# Reading an antibody interface on a Bacillus protein

The binder covers a mostly helical surface of the Group-specific protein from Bacillus. This surface mixes acidic side chains with lysines, glutamines and a nonpolar patch of proline, leucine and tryptophan.

Target sequence: MSKFNSDVQGVLQRILKEKQPELLWIVNCRDFSILEIETIHELRDILADELIEKGFDEQDNINDFGRDLEKLIDVFGDLLP

Starting antibody Fv: VH: QVQLQESGPGLVKPSETLSLTCTVSGFPFEQNTVHWVRQAPGKGLEWLGVIEVGEDAVYNTPFTSRLTISVDTSKNQFSLKLSSVTAADTAVYYCARLGSIDGGHWGQGTLVTVSS VL: EIVLTQSPDFQSVTPKEKVTITCRASQSIRDRLHWYQQKPDQSPKLLIKHASTLESGIPSRFSGSGSGTDFTLTINSLEAEDAATYYCQQNYDTPYTFGQGTKLEIK

Backbone model:
Amino acid sequence: MSKFNSDVQGVLQRILKEKQPELLWIVNCRDFSILEIETIHELRDILADELIEKGFDEQDNINDFGRDLEKLIDVFGDLLP
Amino acid sequence: QVQLQESGPGLVKPSETLSLTCTVSGFPFEQNTVHWVRQAPGKGLEWLGVIEVGEDAVYNTPFTSRLTISVDTSKNQFSLKLSSVTAADTAVYYCARLGSIDGGHWGQGTLVTVSS
Amino acid sequence: EIVLTQSPDFQSVTPKEKVTITCRASQSIRDRLHWYQQKPDQSPKLLIKHASTLESGIPSRFSGSGSGTDFTLTINSLEAEDAATYYCQQNYDTPYTFGQGTKLEIK
């Protein structure tokens, strides 16, 4: 994946600014192969927490935000060996 | 080896603006994120805010009207300005890294005294 | 805002004894709880990260446990040099917050 599309990139930026600002540089990173495995796990943990907290409606159906989060979790998951 | 160093005047008059800088080394500048924390004499630690290069700052709620955290990319420096200071703003001010991956790095702190 | 409440505020302890300090978060923060030691006129020093991971160079008599809302710092066999103020800190969500501190003195 060359870059996030604009919708998903904005979601990631907003989450990291609130949760882990030290990782914000990753939003504009051109080469994800430089990410350490520990960093990838931390990103996925943050995104999974947001999915649980805000990614579902009151009927436990995934909402649009949750679908964006699942895409992000998968993007970073594909970088793991 | 990440290193942070605060600097600025140690004495500020009431109602004026406190102004500090922080320099960071041991990390690529474009990936730097600096948190500001203060500690009034004999009191606990208080998180003021954070900035990452290229992003707007995030502030602790009580300080949103008086606090400006910024970065000067031409000098590779992070700055803190706190306006309209009172004696309650007397504290040691720290810049720090507090993230999950590379946290636990603090400057030595600089005491700022607001003298009426 | 996530409030961290430490207990006790102050404790006077005999050398060689076990010391337990607790930190309670106002909401779940998973394992994003870190412990710092601060001696007079010094910057805070990271002891334990992610609730239970001992930072490099910290004596093994320090340990941490807990997850969610309830966390504990333990000092096994207290040394004189351990007299300090201890803080818990969360980086689960901004604003990051600290506990009010626990001051340990040696009897």

HC and LC mark the binder's heavy and light chains, and residues without either label belong to the target. Numbering runs sequentially along each chain. Structures and outcomes alike are computed, not measured: each mutation's effect is inferred from how a structure predictor rates the interface. Every step modifies the working design, meaning the best so far.

## Step 1

Q: LC N91 only grazes target K19 and Q20. What does LC N91E do?

A: It is predicted to weaken binding greatly and is dropped. No reliable pose emerges, but added negative charge may be costly beside an acidic surface.

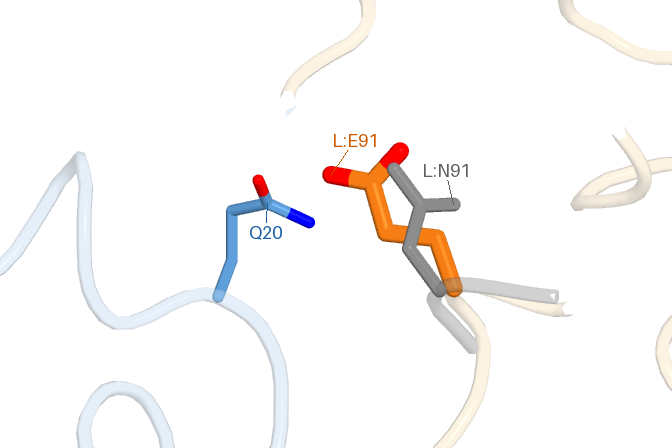
LC N91E near target Q20, overlaid on the earlier pose, with the old side chain gray, the new one orange and target residues blue. These views use one predicted model apiece and draw its polar contacts as dashes; the text counts only contacts that most of the models share.

## Step 2

Q: LC R30 rests against target D49 and forms a salt bridge with it. How does LC R30K fare?

A: It is a far poorer predicted binder, so arginine stays. The model cannot place this variant confidently. Lysine keeps the charge, which suggests that charge alone is not enough here.

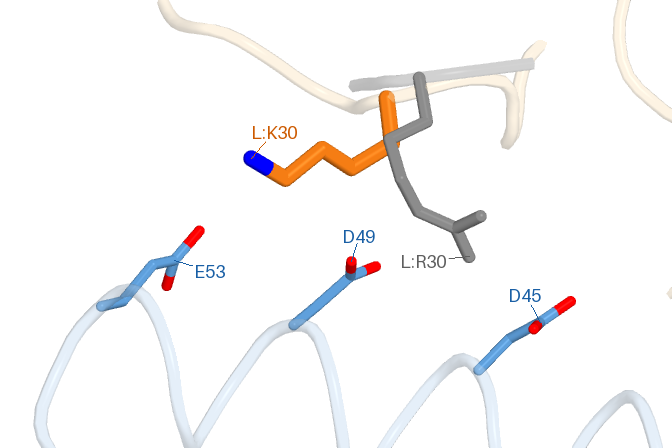
LC R30K with target D45, D49 and E53.

## Step 3

Q: HC Q31 lies against target W25, and LC R32 pairs with the charge of E42. What follows from HC Q31E plus LC R32D?

A: The pair underperforms badly in silico and is discarded, with no dependable pose. An aspartate facing E42 probably repels it, though either mutation could be responsible.

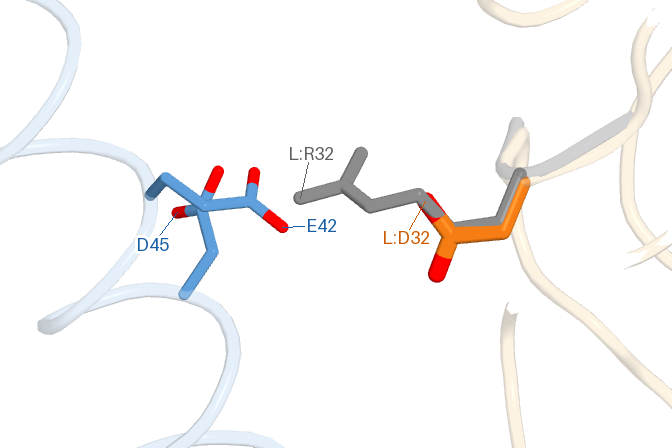
LC R32D overlaid on the earlier pose, beside target E42 and D45.

## Step 4

Q: LC R32 forms a salt bridge with target E42, while LC Y92 hydrogen-bonds to E53. What about LC R32Y with LC Y92T?

A: Predicted binding falls sharply, and neither is kept. The geometry is uncertain, but tyrosine cannot form the salt bridge, and threonine may be too short to reach E53.

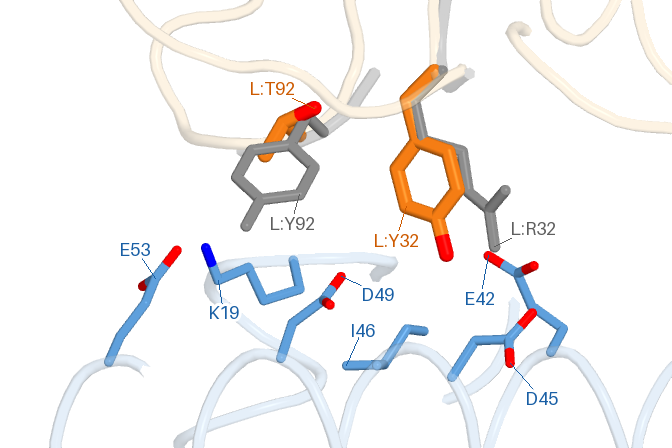
LC R32Y and LC Y92T overlaid on the earlier pose, with target K19, E42, D49 and E53.

## Step 5

Q: HC I101 sits against target E38 and E42. What is the effect of HC I101N?

A: It is predicted to be very harmful and is set aside. No trustworthy pose results. Isoleucine may cover the nonpolar stems of these glutamates better than polar asparagine can.

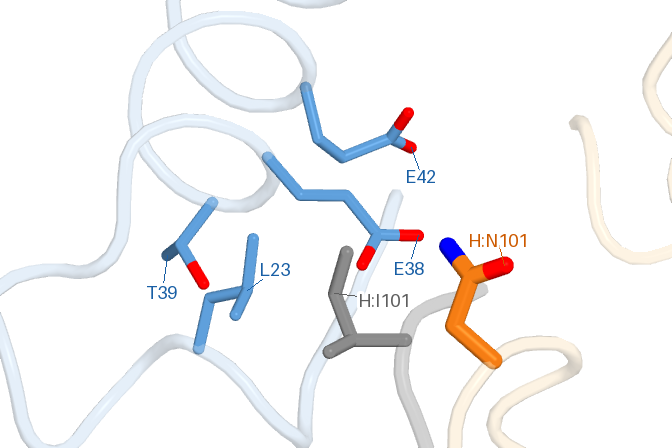
HC I101N overlaid on the earlier pose, among target L23, E38, T39 and E42.

## Step 6

Q: LC D93 touches target K19 and forms a salt bridge with it, while lying near the like charge of E18. How does LC D93K compare?

A: It is predicted to strengthen binding greatly and joins the working design. The lysine lies against E18 and K19, and LC Y92 gains contact with K19. Relieving repulsion from E18 probably outweighs the lost salt bridge.

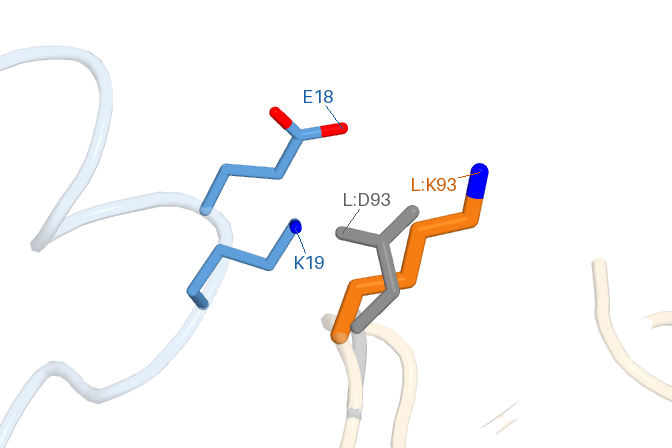
LC D93K with target E18 and K19.

## Step 7

Q: HC S100 hydrogen-bonds to target Q20 through backbone and side chain, and also touches and hydrogen-bonds to E42. What does HC S100A do?

A: The variant is far inferior by the score, so serine remains. Its placement is unreliable. Removing the hydroxyl rules out side-chain hydrogen bonds, a likely cause.

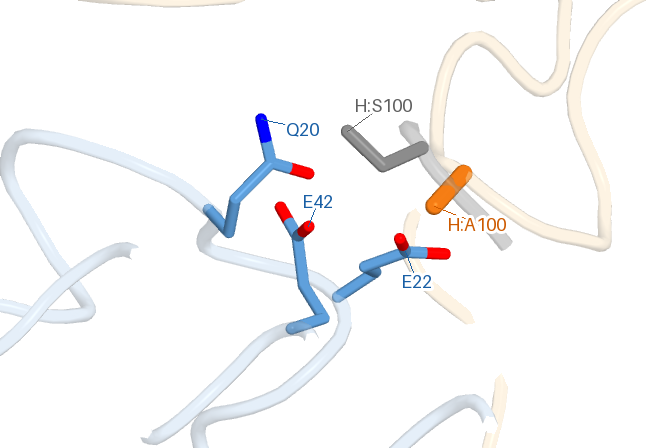
HC S100A overlaid on the earlier pose, near target Q20, E22 and E42.

## Step 8

Q: LC R30 now forms salt bridges with target D45 and D49. What happens with LC R30I?

A: It underperforms heavily in silico, leaving the working design unchanged. No convincing pose emerges. Isoleucine cannot form either salt bridge, and this version of the interface may be unable to spare them.

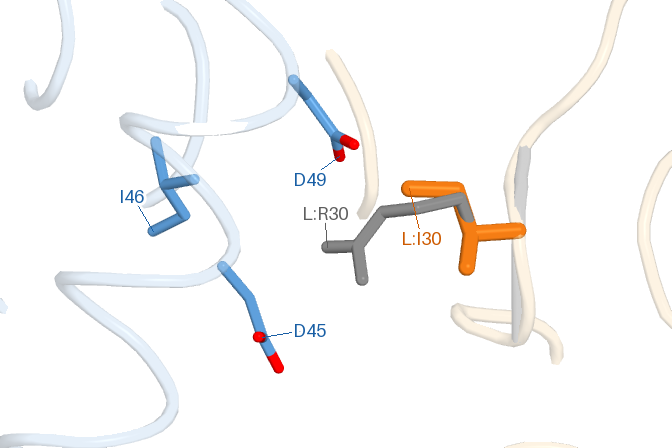
LC R30I overlaid on the earlier pose, with target D45, I46 and D49.

## Step 9

Q: HC E52 rests on target L24, and LC R30 pairs with D45 and D49. How does HC E52A together with LC R30I fare?

A: This is a better predicted binder, and both mutations carry forward. HC A52 still touches L24, LC I30 lies against D49, and LC R32 gains a salt bridge to D49. Packing is lost between LC Y92 and K19, and between LC T94 and P21.

Only HC E52A separates this variant from the one in step 8, so it accounts for the recovery, perhaps by removing a charge beside nonpolar L24. Whether the isoleucine itself helps is unknown.

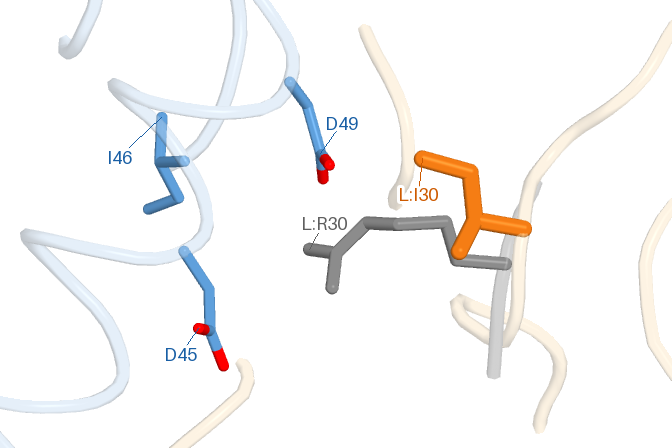
LC R30I with target D45, I46 and D49.

## Step 10

Q: LC N91 now makes a backbone hydrogen bond to target Q20. What comes of LC N91F?

A: It is predicted to be helpful and enters the working design. The ring only brushes K19 and Q20. Elsewhere, HC R97 gains a salt bridge to E22, HC H35 settles against E22, and LC T94 regains P21, while HC S100 loses its side-chain bond to Q20. The benefit may be indirect, with the ring shifting neighboring loops.

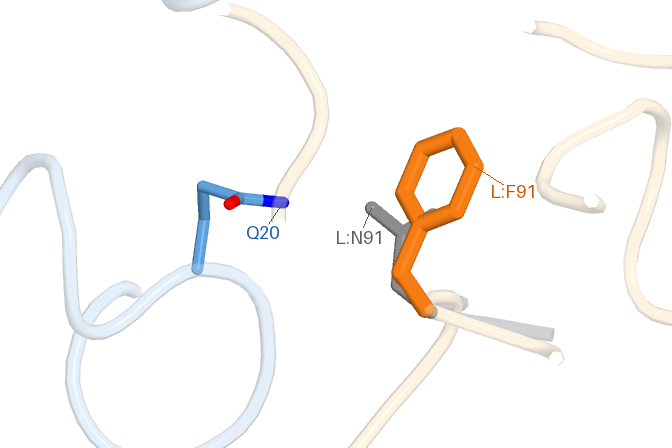
LC N91F beside target Q20.

## Step 11

Q: HC Q31 contacts target W25. LC T94 touches P21 and hydrogen-bonds to the backbone of E18 through its own backbone and side chain. What do HC Q31V and LC T94K do?

A: Together they are predicted to weaken binding severely and are dropped. The pose is unresolved. Losing the threonine hydroxyl may matter, but the valine's share cannot be separated.

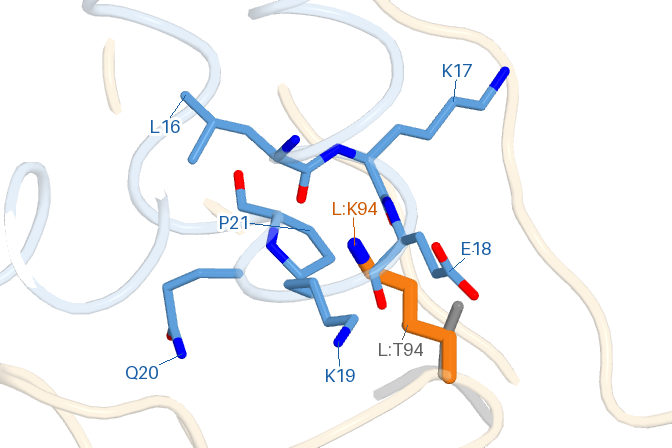
LC T94K overlaid on the earlier pose, along target L16 through P21.

## Step 12

Q: LC I30 lies against target D49, and LC F91 skims K19 and Q20. How do LC I30V and LC F91L compare?

A: The pair is much inferior by the score and is not kept. Valine scarcely reaches D49, and leucine just grazes K19. HC H35 loses its packing with E22, and HC S100 loses both its backbone bond to Q20 and its packing with E42. Bulk at one or both LC positions may support the HC loops.

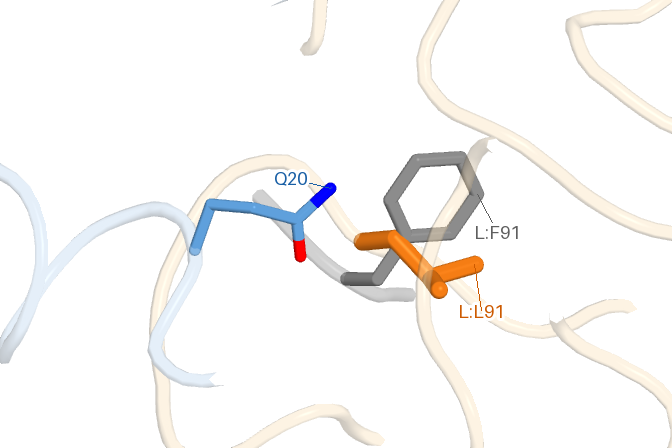
LC F91L beside target Q20.

## Step 13

Q: HC Q31 leans on target W25. What is the effect of HC Q31W?

A: It is predicted to be harmless but no real gain, so glutamine stays. Tryptophan touches W25 and I34, HC F27 also meets W25, and HC S100 and the LC F91 backbone gain hydrogen bonds to Q20. These added contacts do not explain the flat result.

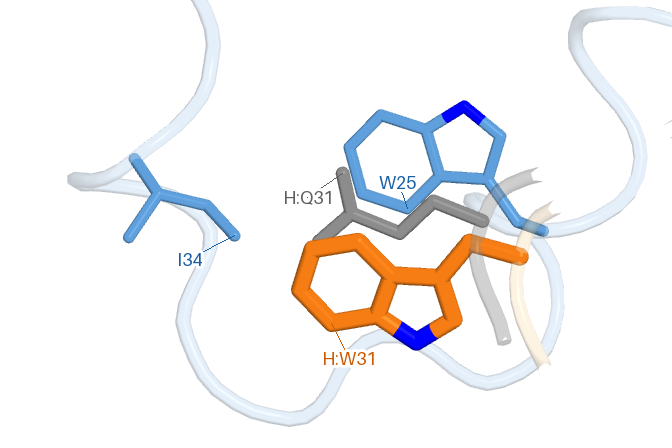
HC Q31W with target W25 and I34.

## Step 14

Q: HC A52 touches target L24, and the HC G99 backbone hydrogen-bonds to E22. What follows from HC A52F plus HC G99R?

A: The result is a much poorer predicted binder and is discarded. Phenylalanine meets L24 and W25. Arginine keeps the backbone bond, touches E22 and L23, hydrogen-bonds to T39 and forms a salt bridge with E42.

However, HC E55 loses packing with L24, HC R97 loses packing with E22, and HC S100 loses its backbone bond to Q20. One or both large side chains may disturb the existing fit.

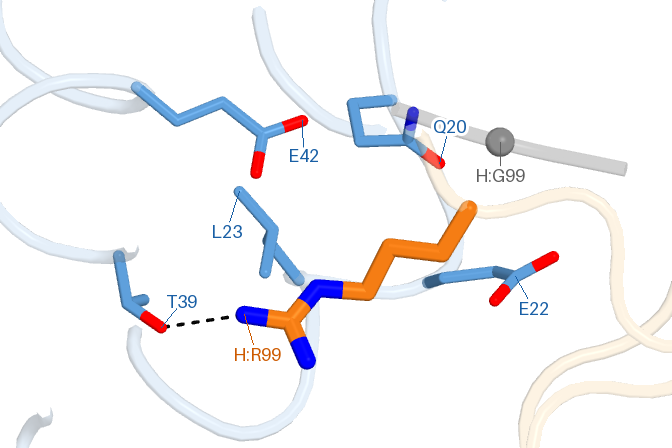
HC G99R among target Q20, E22, L23, T39 and E42.

## Step 15

Q: HC E55 hydrogen-bonds to target Q13 and rests on L24. How does HC E55D fare?

A: Predicted binding is about the same, and the working design keeps glutamate. Aspartate preserves both contacts and adds packing and a salt bridge with K17. The cost of taking water away from those charges may offset their attraction.

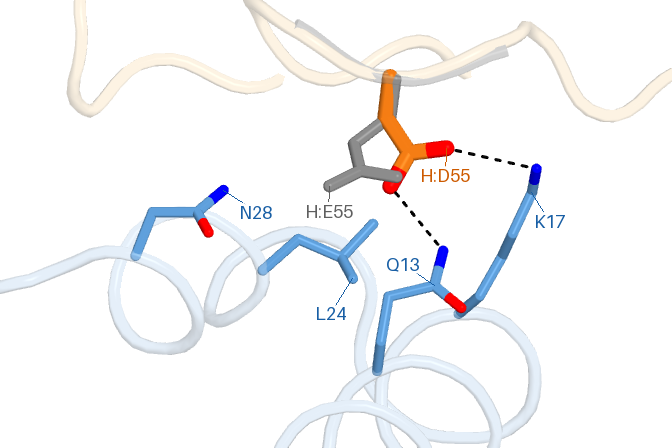
HC E55D with target Q13, K17, L24 and N28.

## Step 16

Q: HC S100 touches and hydrogen-bonds to target E42, while its backbone bonds to Q20. What does HC S100H do?

A: It is predicted to be strongly harmful and is left behind. Histidine still touches E42 but makes neither hydrogen bond, and HC R97 loses its packing and salt bridge with E22. Taken with step 7, this suggests the site needs both small size and a hydroxyl.

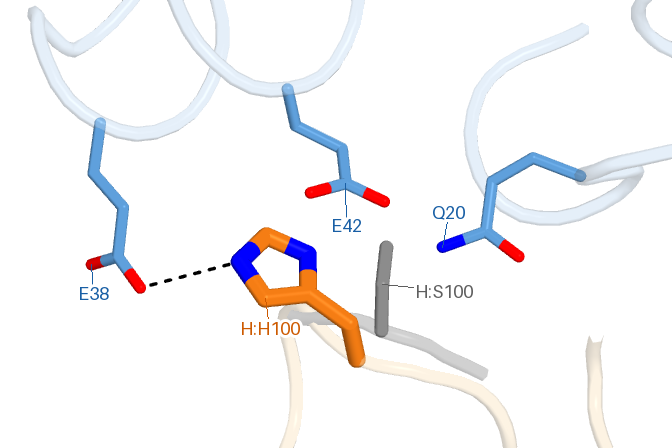
HC S100H with target Q20, E38 and E42.

## Step 17

Q: HC H35 touches and hydrogen-bonds to target E22, and LC T94 holds the E18 backbone and contacts P21. What about HC H35R with LC T94Y?

A: The combination greatly underperforms in silico and is rejected. No reliable pose is found. Either larger side chain could crowd the stretch from E18 to E22.

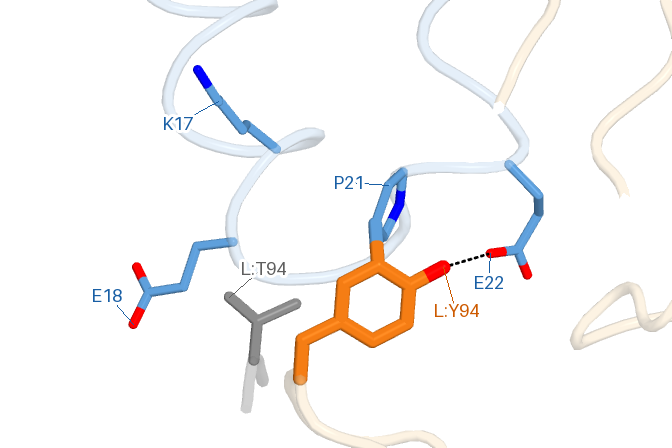
LC T94Y with target K17, E18, P21 and E22.

## Step 18

Q: LC R32 forms salt bridges with target E42 and D49, and LC Y92 lies against K19 and hydrogen-bonds to K19 and E53. How do LC R32E and LC Y92D fare?

A: They are predicted to weaken binding drastically, and neither is kept. The model cannot settle on a pose. Repulsion is plausible, since both mutations put acids opposite acidic target residues.

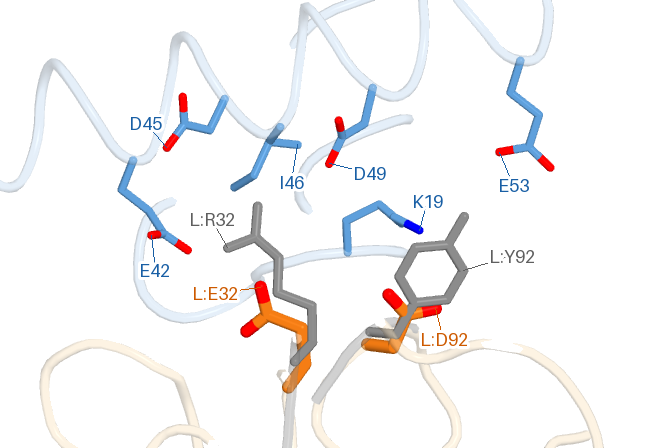
LC R32E and LC Y92D with target K19, E42, D45, D49 and E53.

## What this target wants from a binder

The best design comes from step 10 and carries HC E52A, LC R30I, LC N91F and LC D93K. It is a far better predicted binder than the start, with a confidently modelled interface.

Final sequence: VH: QVQLQESGPGLVKPSETLSLTCTVSGFPFEQNTVHWVRQAPGKGLEWLGVIAVGEDAVYNTPFTSRLTISVDTSKNQFSLKLSSVTAADTAVYYCARLGSIDGGHWGQGTLVTVSS VL: EIVLTQSPDFQSVTPKEKVTITCRASQSIIDRLHWYQQKPDQSPKLLIKHASTLESGIPSRFSGSGSGTDFTLTINSLEAEDAATYYCQQFYKTPYTFGQGTKLEIK

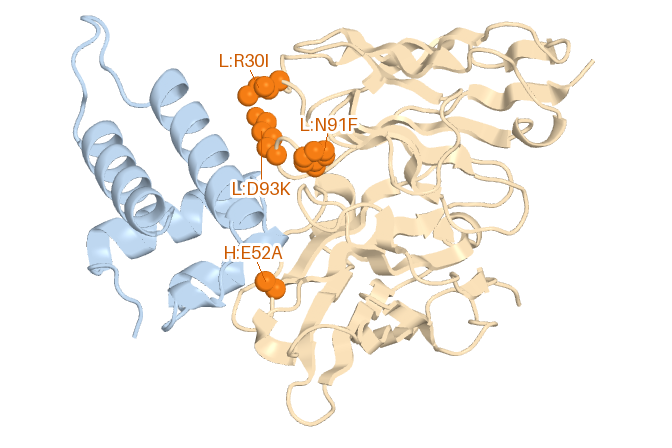
The whole final complex, with the target pale blue, the binder pale orange and side chains that differ from the start as orange spheres.

Along target E18 to E22, the predictions favor closely fitted polar contacts. HC H35, HC R97 and the backbones of HC L98 and HC G99 surround E22, while HC T33, LC T94 and LC Y96 hydrogen-bond to the target backbone. Serine is preferred at HC 100, between Q20 and E42, and nonpolar isoleucine at HC 101.

Facing target E42, D49 and E53, the favored design keeps positive LC R32 and the long, hydrogen-bonding LC Y92, although both are only ever changed in double mutants. The predictions also favor lysine at LC 93 beside E18, an aromatic ring at LC 91, and small, uncharged alanine at HC 52 against L24. Isoleucine at LC 30 is tolerated in company with that alanine. There is room for glutamine or tryptophan at HC 31 and for either acid at HC 55.

The predictions argue against new acids at LC 32, LC 91 and LC 92, and against added bulk at HC 35, HC 99, HC 100 and LC 94, though much of that evidence comes from paired mutations. They favor preserving the fit around target Q20, E22 and E42 over simply adding contacts.